Reading substitutions in an antibody against TsaE

The binder covers a mixed surface of helices and loops on TsaE, a tRNA threonylcarbamoyladenosine biosynthesis protein from Cytophagia. The helices place acidic side chains beside phenylalanine rings, while the loops expose backbone groups for hydrogen bonding.

Target sequence: MSPWDKYSITELPEIAASLLRETKDYPNVWLFRGEMGAGKTTLIKEICHQLGVAQSVQSPTFSLVNEYVDGKGKPVYHFDLYRLKNAQEAFDIGLEEYLDSGHLCLVEWPEQAEEFWTFEHLELNVSHVDDAHRKLEVVWRRY

The binder is an antibody Fv, made of the variable domains of a heavy chain (HC) and a light chain (LC).

Starting design: VH: QVQLQESGPGLVKPSQTLSLTCSFSGFNLEFSRADVGWIRQPSGKGLEWLAYIQWNDNKYYNPSLKSRLTISKDTSKNQVSLKITSVTAADTAVYFCARISMRPFKRWGQGTLVTVSS VL: DIQMTQSTSSLSASVGDRVTITCRASQRIDKLLAWYQQKPGKAVKLLIYYASLRRSGVPSRFSGSGSGTDYTLTISSLQQEDFATYFCQQDYSRPPTFGQGTKLEIK

The two are predicted to dock like this:
């Protein structure tokens, strides 16, 4: 019954808007889980659009993190941990400072560092329903 | 970049209320989602957690001291405060504030000594 | 409350030594353990998070290990600047609690 249970690309703007509205008081570290091609990056692009990010949003490839500025001048950090080998590597390359900033962090492929997520965060599970539709499940993880 | 600075009275008489303030630079309490805690250390002794206040204003106190402690924040001044009522010589310590991030106390102030003496 | 015990309160060592500091929790804490370094007149520094994850900027000679109730901090080749007091701290349950500290002194 929730719109998040089944949505198409054309419904994505309302999904992202409702997500931001309903998670206003939730943690700012968001872990995006789901298979490759499930629509995680597409959802992230729409979230950034709703926040007023003017930059082109795409998954980081070089530095593991992209930095954006939202419409209110606040940082938004976008991570792709696909190539990360373990949680210690994340600390060694300084990703900790981004996560510790208090600003919104959108993390793809958190599975590459599962032992790292021992603090409160929001899990966003994106999965297929069919070729044209996706499902979003959101969980506040308390440790 | 983020810095915390404790401010306190230095000397407090027994039975009075001890008031402490933690001021922040490089970090804004109003717009950030970070928790702040207080820890103390009596001379030559270990660290004792006192309280913390979450970004959403939830407050937690050390059960052994709970009746005497009040933590609050003032986002307009970018400050967190701690009060300890009915102090005794046992409350003489260095008092630290610290920012909690990813569960541990990641950023600490340098501490402020408070002596309880008549 | 979970009690954290550092059985050694003081430990003497020389520059270049390998040093191990231990910490025991009164119950299992699922590696939710941090190590801190304290020097007089300085802010306390977080060294190790989640029992073994070294904070950014902490020298590689510092390492942490352990599980269940037993945890260790190891300094593989002690440097002059490493003489300090070291505390463990559990963050498994509230209230967070600290070990009594181990002071590392020059031999």

Every structure here is computed, and every effect reflects how a prediction model rates the interface, with nothing measured in the laboratory. Binder residues carry HC or LC, and numbering runs sequentially along each chain instead of following an antibody scheme. Each variant is built on and compared with the running best, initially the starting design.

1. Under LC L53I, the interface is predicted to become weaker. LC L53, in the second binding loop (CDR) of its chain, rests against target A87 and F91. Isoleucine is similarly hydrophobic but branches closer to the backbone, which may spoil the fit against this helix. The variant cannot be placed reliably, so its contacts are unknown. Leucine stays.

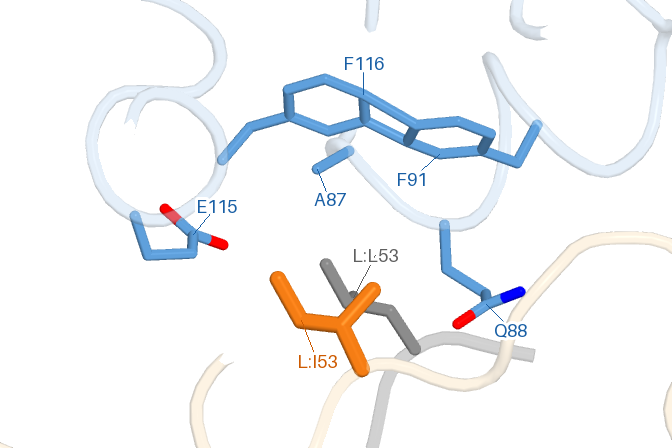
LC L53I, with the old side chain in gray, the new one in orange, and target A87, Q88, F91, E115 and F116 in blue. Only one of the repeated predictions is pictured each time, with dashes for its possible hydrogen bonds; only those that persist from model to model count as bonds in the text.

2. If you make HC Q54R, predicted binding stays about where it was. In CDR2, HC Q54 only grazes target E120, whereas arginine forms a salt bridge with it. The charges suit each other, but the cost of positioning and desolvating this particular side chain may cancel the benefit. The substitution is not carried forward.

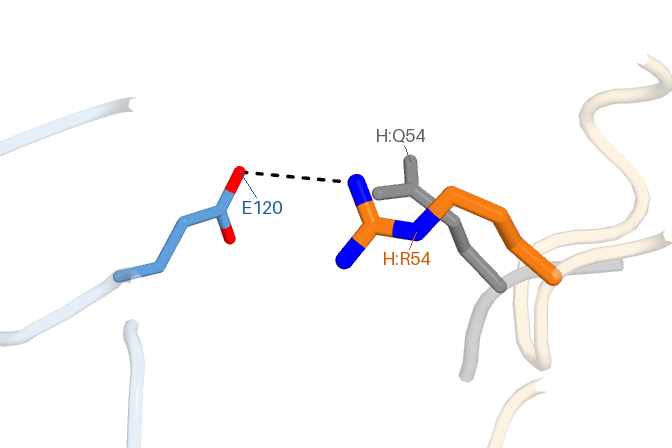
HC Q54R beside target E120.

3. LC R54N, within CDR2, disfavors binding in the model. LC R54 lies against target Q88 and hydrogen-bonds to it through its own backbone. Asparagine could in principle keep a backbone bond, so the loss may reflect its shorter reach, missing charge or effect on loop shape. No dependable structure of the variant is available to decide, and arginine stays.

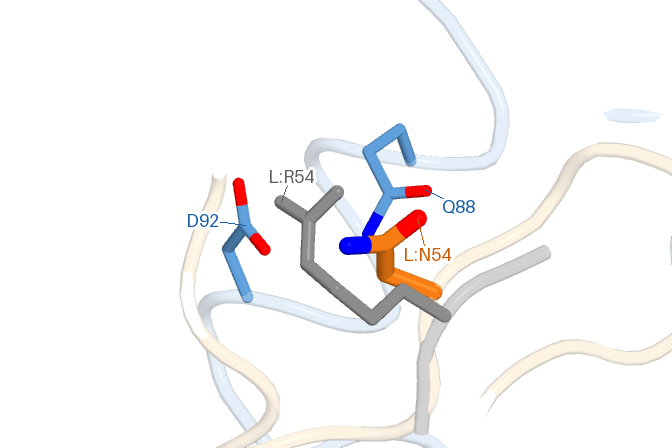
LC R54N with target Q88 and D92.

4. Swap in HC M102L and the design is expected to end up a weaker binder. From CDR3, HC M102 nestles against target E96, F116 and F119. The variant's placement is uncertain, but a flexible, unbranched methionine plausibly fits among these rings better than a forked leucine. The running best is unchanged.

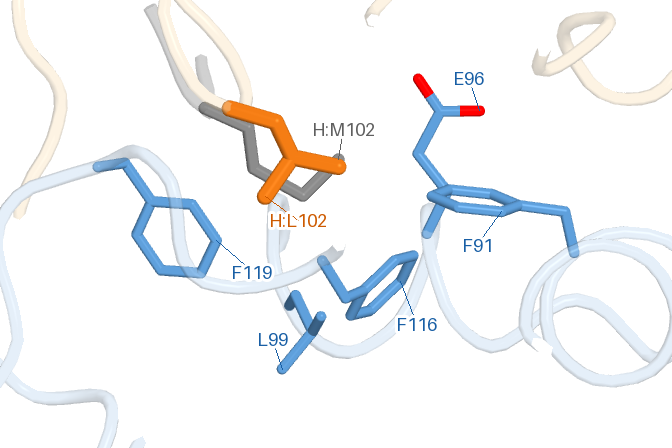
HC M102L among target F91, E96, L99, F116 and F119.

5. Predicted affinity for the HC R33Y variant goes down. HC R33, in CDR1, hydrogen-bonds to the backbone of target K24 and Y26 and leans on target D25 and N28. Arginine can donate to several backbone carbonyls at once, an arrangement that tyrosine's hydroxyl probably cannot reproduce. The model settles on no clear binding arrangement for the variant, and arginine is retained.

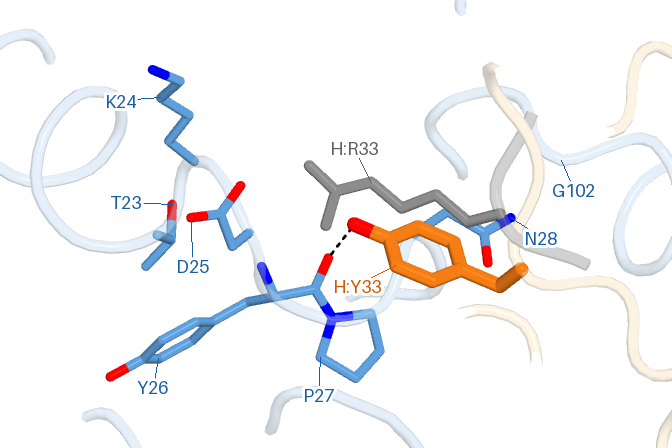
HC R33Y near target K24, D25, Y26 and N28.

6. Under HC R103N, the modelled interface becomes weaker. HC R103, in CDR3, hydrogen-bonds to the backbone of target T118 and lies along target T118, F119 and Y143. Asparagine can also donate hydrogen bonds but is probably too short to span this patch, although its own contacts cannot be read with confidence. Arginine stays.

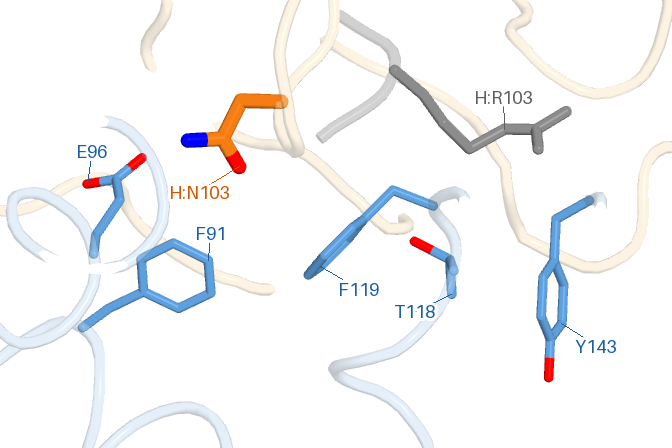
HC R103N, with the variant laid onto the earlier design's pose, near target T118, F119 and Y143.

7. If you make HC Q54K, predicted binding goes up. Lysine turns glutamine's glancing contact with target E120 into a salt bridge. Arginine makes that bridge too, without a gain, so the contacts alone do not explain the difference. Lysine's smaller charged tip may simply be easier to accommodate. HC Q54K joins the running best.

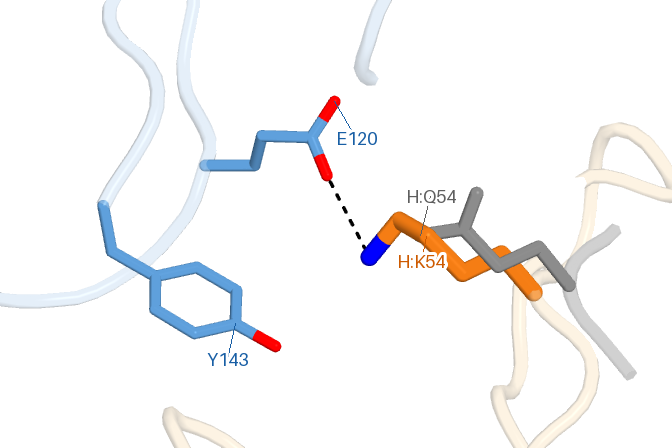
HC Q54K with target E120 and Y143.

8. HC S101N, within CDR3, strongly disfavors predicted binding. The hydroxyl of HC S101 hydrogen-bonds to target D100. Asparagine is also polar, but its larger amide may crowd a spot suited to serine. That remains an inference, since the variant yields no trustworthy bound structure. Serine is kept.

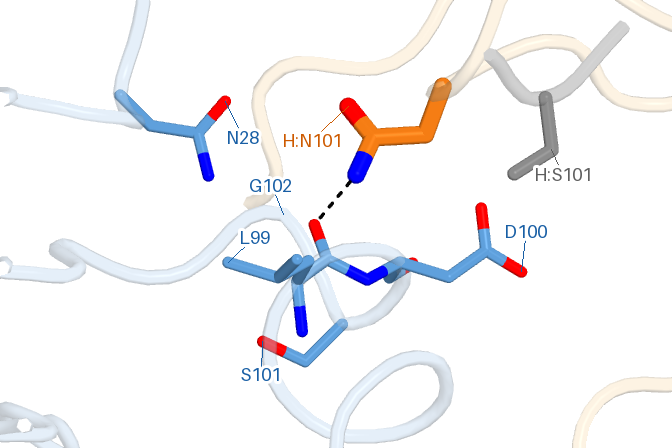
HC S101N near target N28, L99, D100, S101 and G102.

9. Swap in HC L29F and the design ends up a much stronger binder in the prediction. HC L29, in CDR1, has no consistent contact with the target, while phenylalanine rests against target S101. Its neighbor HC E30 gains a salt bridge with target K74, a backbone-to-backbone hydrogen bond with target S101 and contact with target G102, although HC R33 loses touch with target N28. The larger ring may settle the loop where more of it can engage. HC L29F is carried forward alongside HC Q54K.

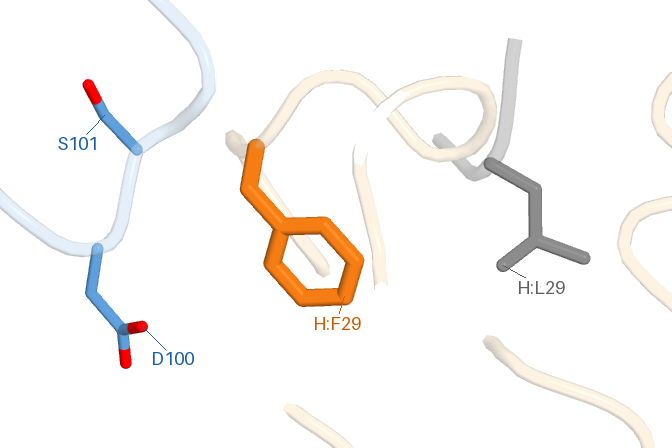
HC L29F, with the old binder laid onto the new pose, beside target D100 and S101.

10. Predicted affinity for the HC K106G variant goes up. In the running best, HC K106 of CDR3 forms salt bridges with target E96, E97 and D100, and glycine gives them all up. Elsewhere, the backbone of HC M102 gains a hydrogen bond to target D100, and the framework residue LC Y49 gains hydrogen bonds to target T118 and the backbone of target F116. HC F29 loses its contact with target S101. Removing the long side chain, or freeing the backbone, may let both chains seat better, outweighing the lost charge pairs. HC K106G enters the running best.

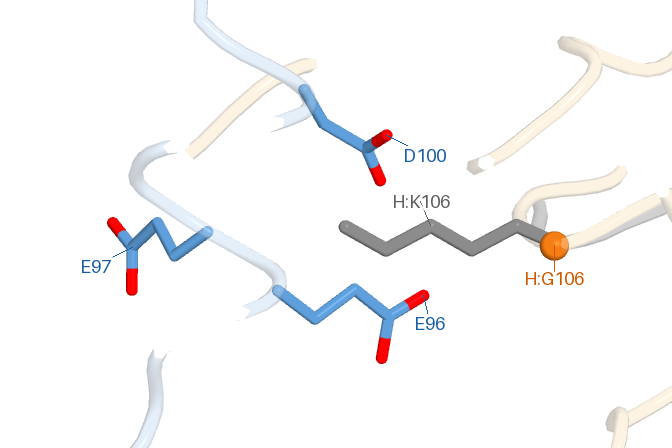
HC K106G with target E96, E97 and D100.

11. Under LC S56G, the computed interface becomes neither clearly stronger nor weaker. In the running best, LC S56 of CDR2 only brushes target F91 and D92, and glycine still brushes target F91. The serine side chain appears to contribute little here. The substitution is not adopted.

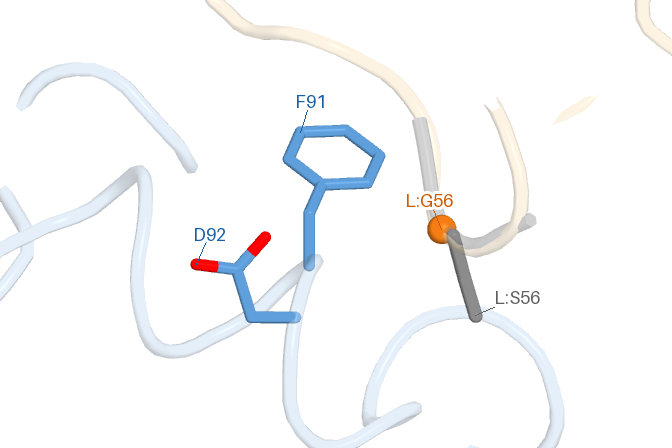
LC S56G near target F91 and D92.

12. If you make LC R55E, predicted binding drops sharply. LC R55, in CDR2, lies against target F91 and E96 and forms a salt bridge with the latter. Glutamate instead puts a negative charge near target E96, making repulsion a likely cause. Other contacts shift too: HC R103 lets go of target T118, and LC Y49 loses its bond to the backbone of target F116. New contacts from HC M102 and HC R103 to target D100, and from LC S56 to target E96, do not compensate. Arginine stays.

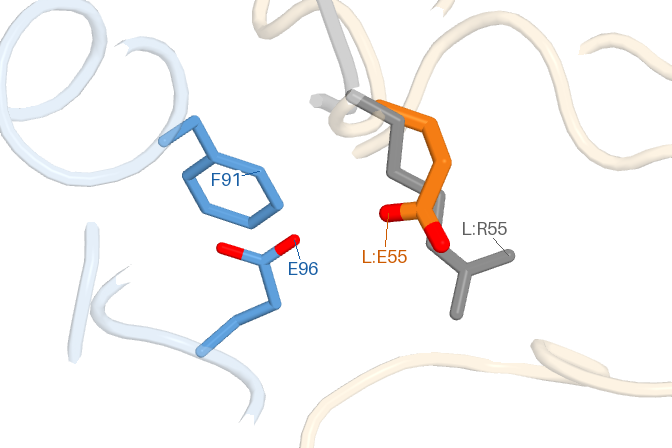
LC R55E beside target F91 and E96.

13. LC R54K, within CDR2, has a roughly neutral influence on predicted binding. Arginine and lysine both hydrogen-bond to target Q88 through their own backbone. Taken with the asparagine variant, this suggests that a long, positive side chain suits the position, whichever group forms its tip. The running best is unchanged.

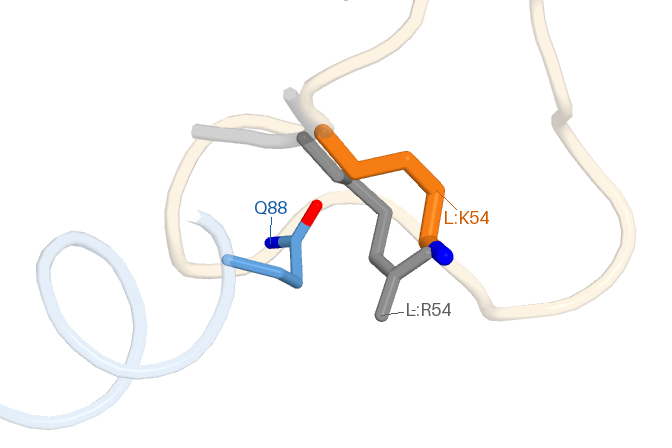
LC R54K beside target Q88.

14. Swap in HC M102R and the design is predicted to end up a weaker binder. Methionine touches target F91, E96, F116 and F119. Arginine adds salt bridges with target E96 and D100 and touches target L99, but leaves the rings of target F91 and F116 and loses the backbone bond to target D100. The hydrogen bonds from HC S101 and LC Y49 also disappear, while LC S56 gains one to target E96. As with leucine, methionine's fit among the rings seems hard to replace, and it stays.

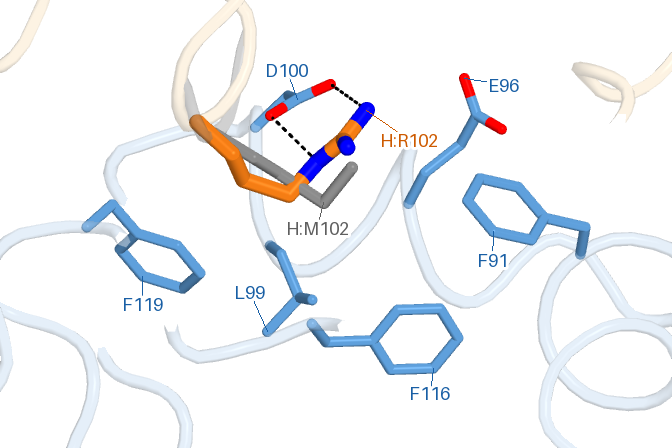
HC M102R among target F91, E96, L99, D100, F116 and F119.

The best design overall carries HC L29F/Q54K/K106G with an unchanged LC. Its interface is modelled with confidence, and its predicted binding is far better than that of the starting design.

Final design: VH: QVQLQESGPGLVKPSQTLSLTCSFSGFNFEFSRADVGWIRQPSGKGLEWLAYIKWNDNKYYNPSLKSRLTISKDTSKNQVSLKITSVTAADTAVYFCARISMRPFGRWGQGTLVTVSS VL: DIQMTQSTSSLSASVGDRVTITCRASQRIDKLLAWYQQKPGKAVKLLIYYASLRRSGVPSRFSGSGSGTDYTLTISSLQQEDFATYFCQQDYSRPPTFGQGTKLEIK

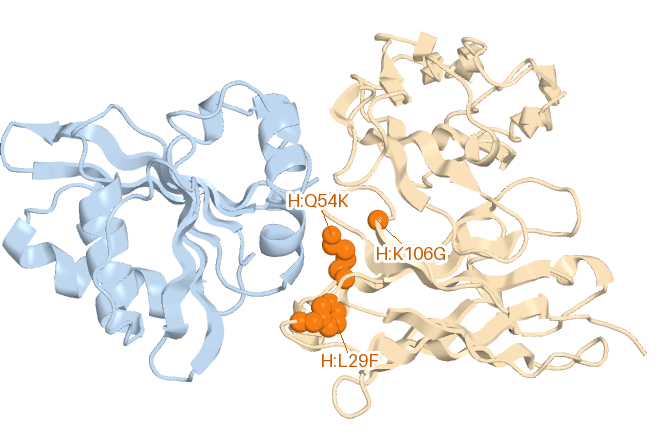
The whole final complex, with the target in pale blue, the binder in pale orange and the side chains that differ from the start as orange spheres.

Against this target, the predictions favor closely fitted hydrophobic side chains on the aromatic patch: methionine at HC 102 against target F91, F116 and F119, and leucine at LC 53 against target A87 and F91. They favor arginine at HC 33 and HC 103 for reaching the target's loop backbone, and a small serine at HC 101 for target D100. In the heavy-chain loops, phenylalanine at HC 29 and glycine at HC 106 are preferred, apparently because they help other residues engage.

Positive charge is favored at particular places: arginine at LC 55 for target E96, lysine at HC 54 for target E120, and either residue at LC 54. The predictions argue most strongly against an acid at LC 55 and the bulkier asparagine at HC 101. They also discourage collecting salt bridges for their own sake, since at HC 102 and HC 106 the preferred residues make none.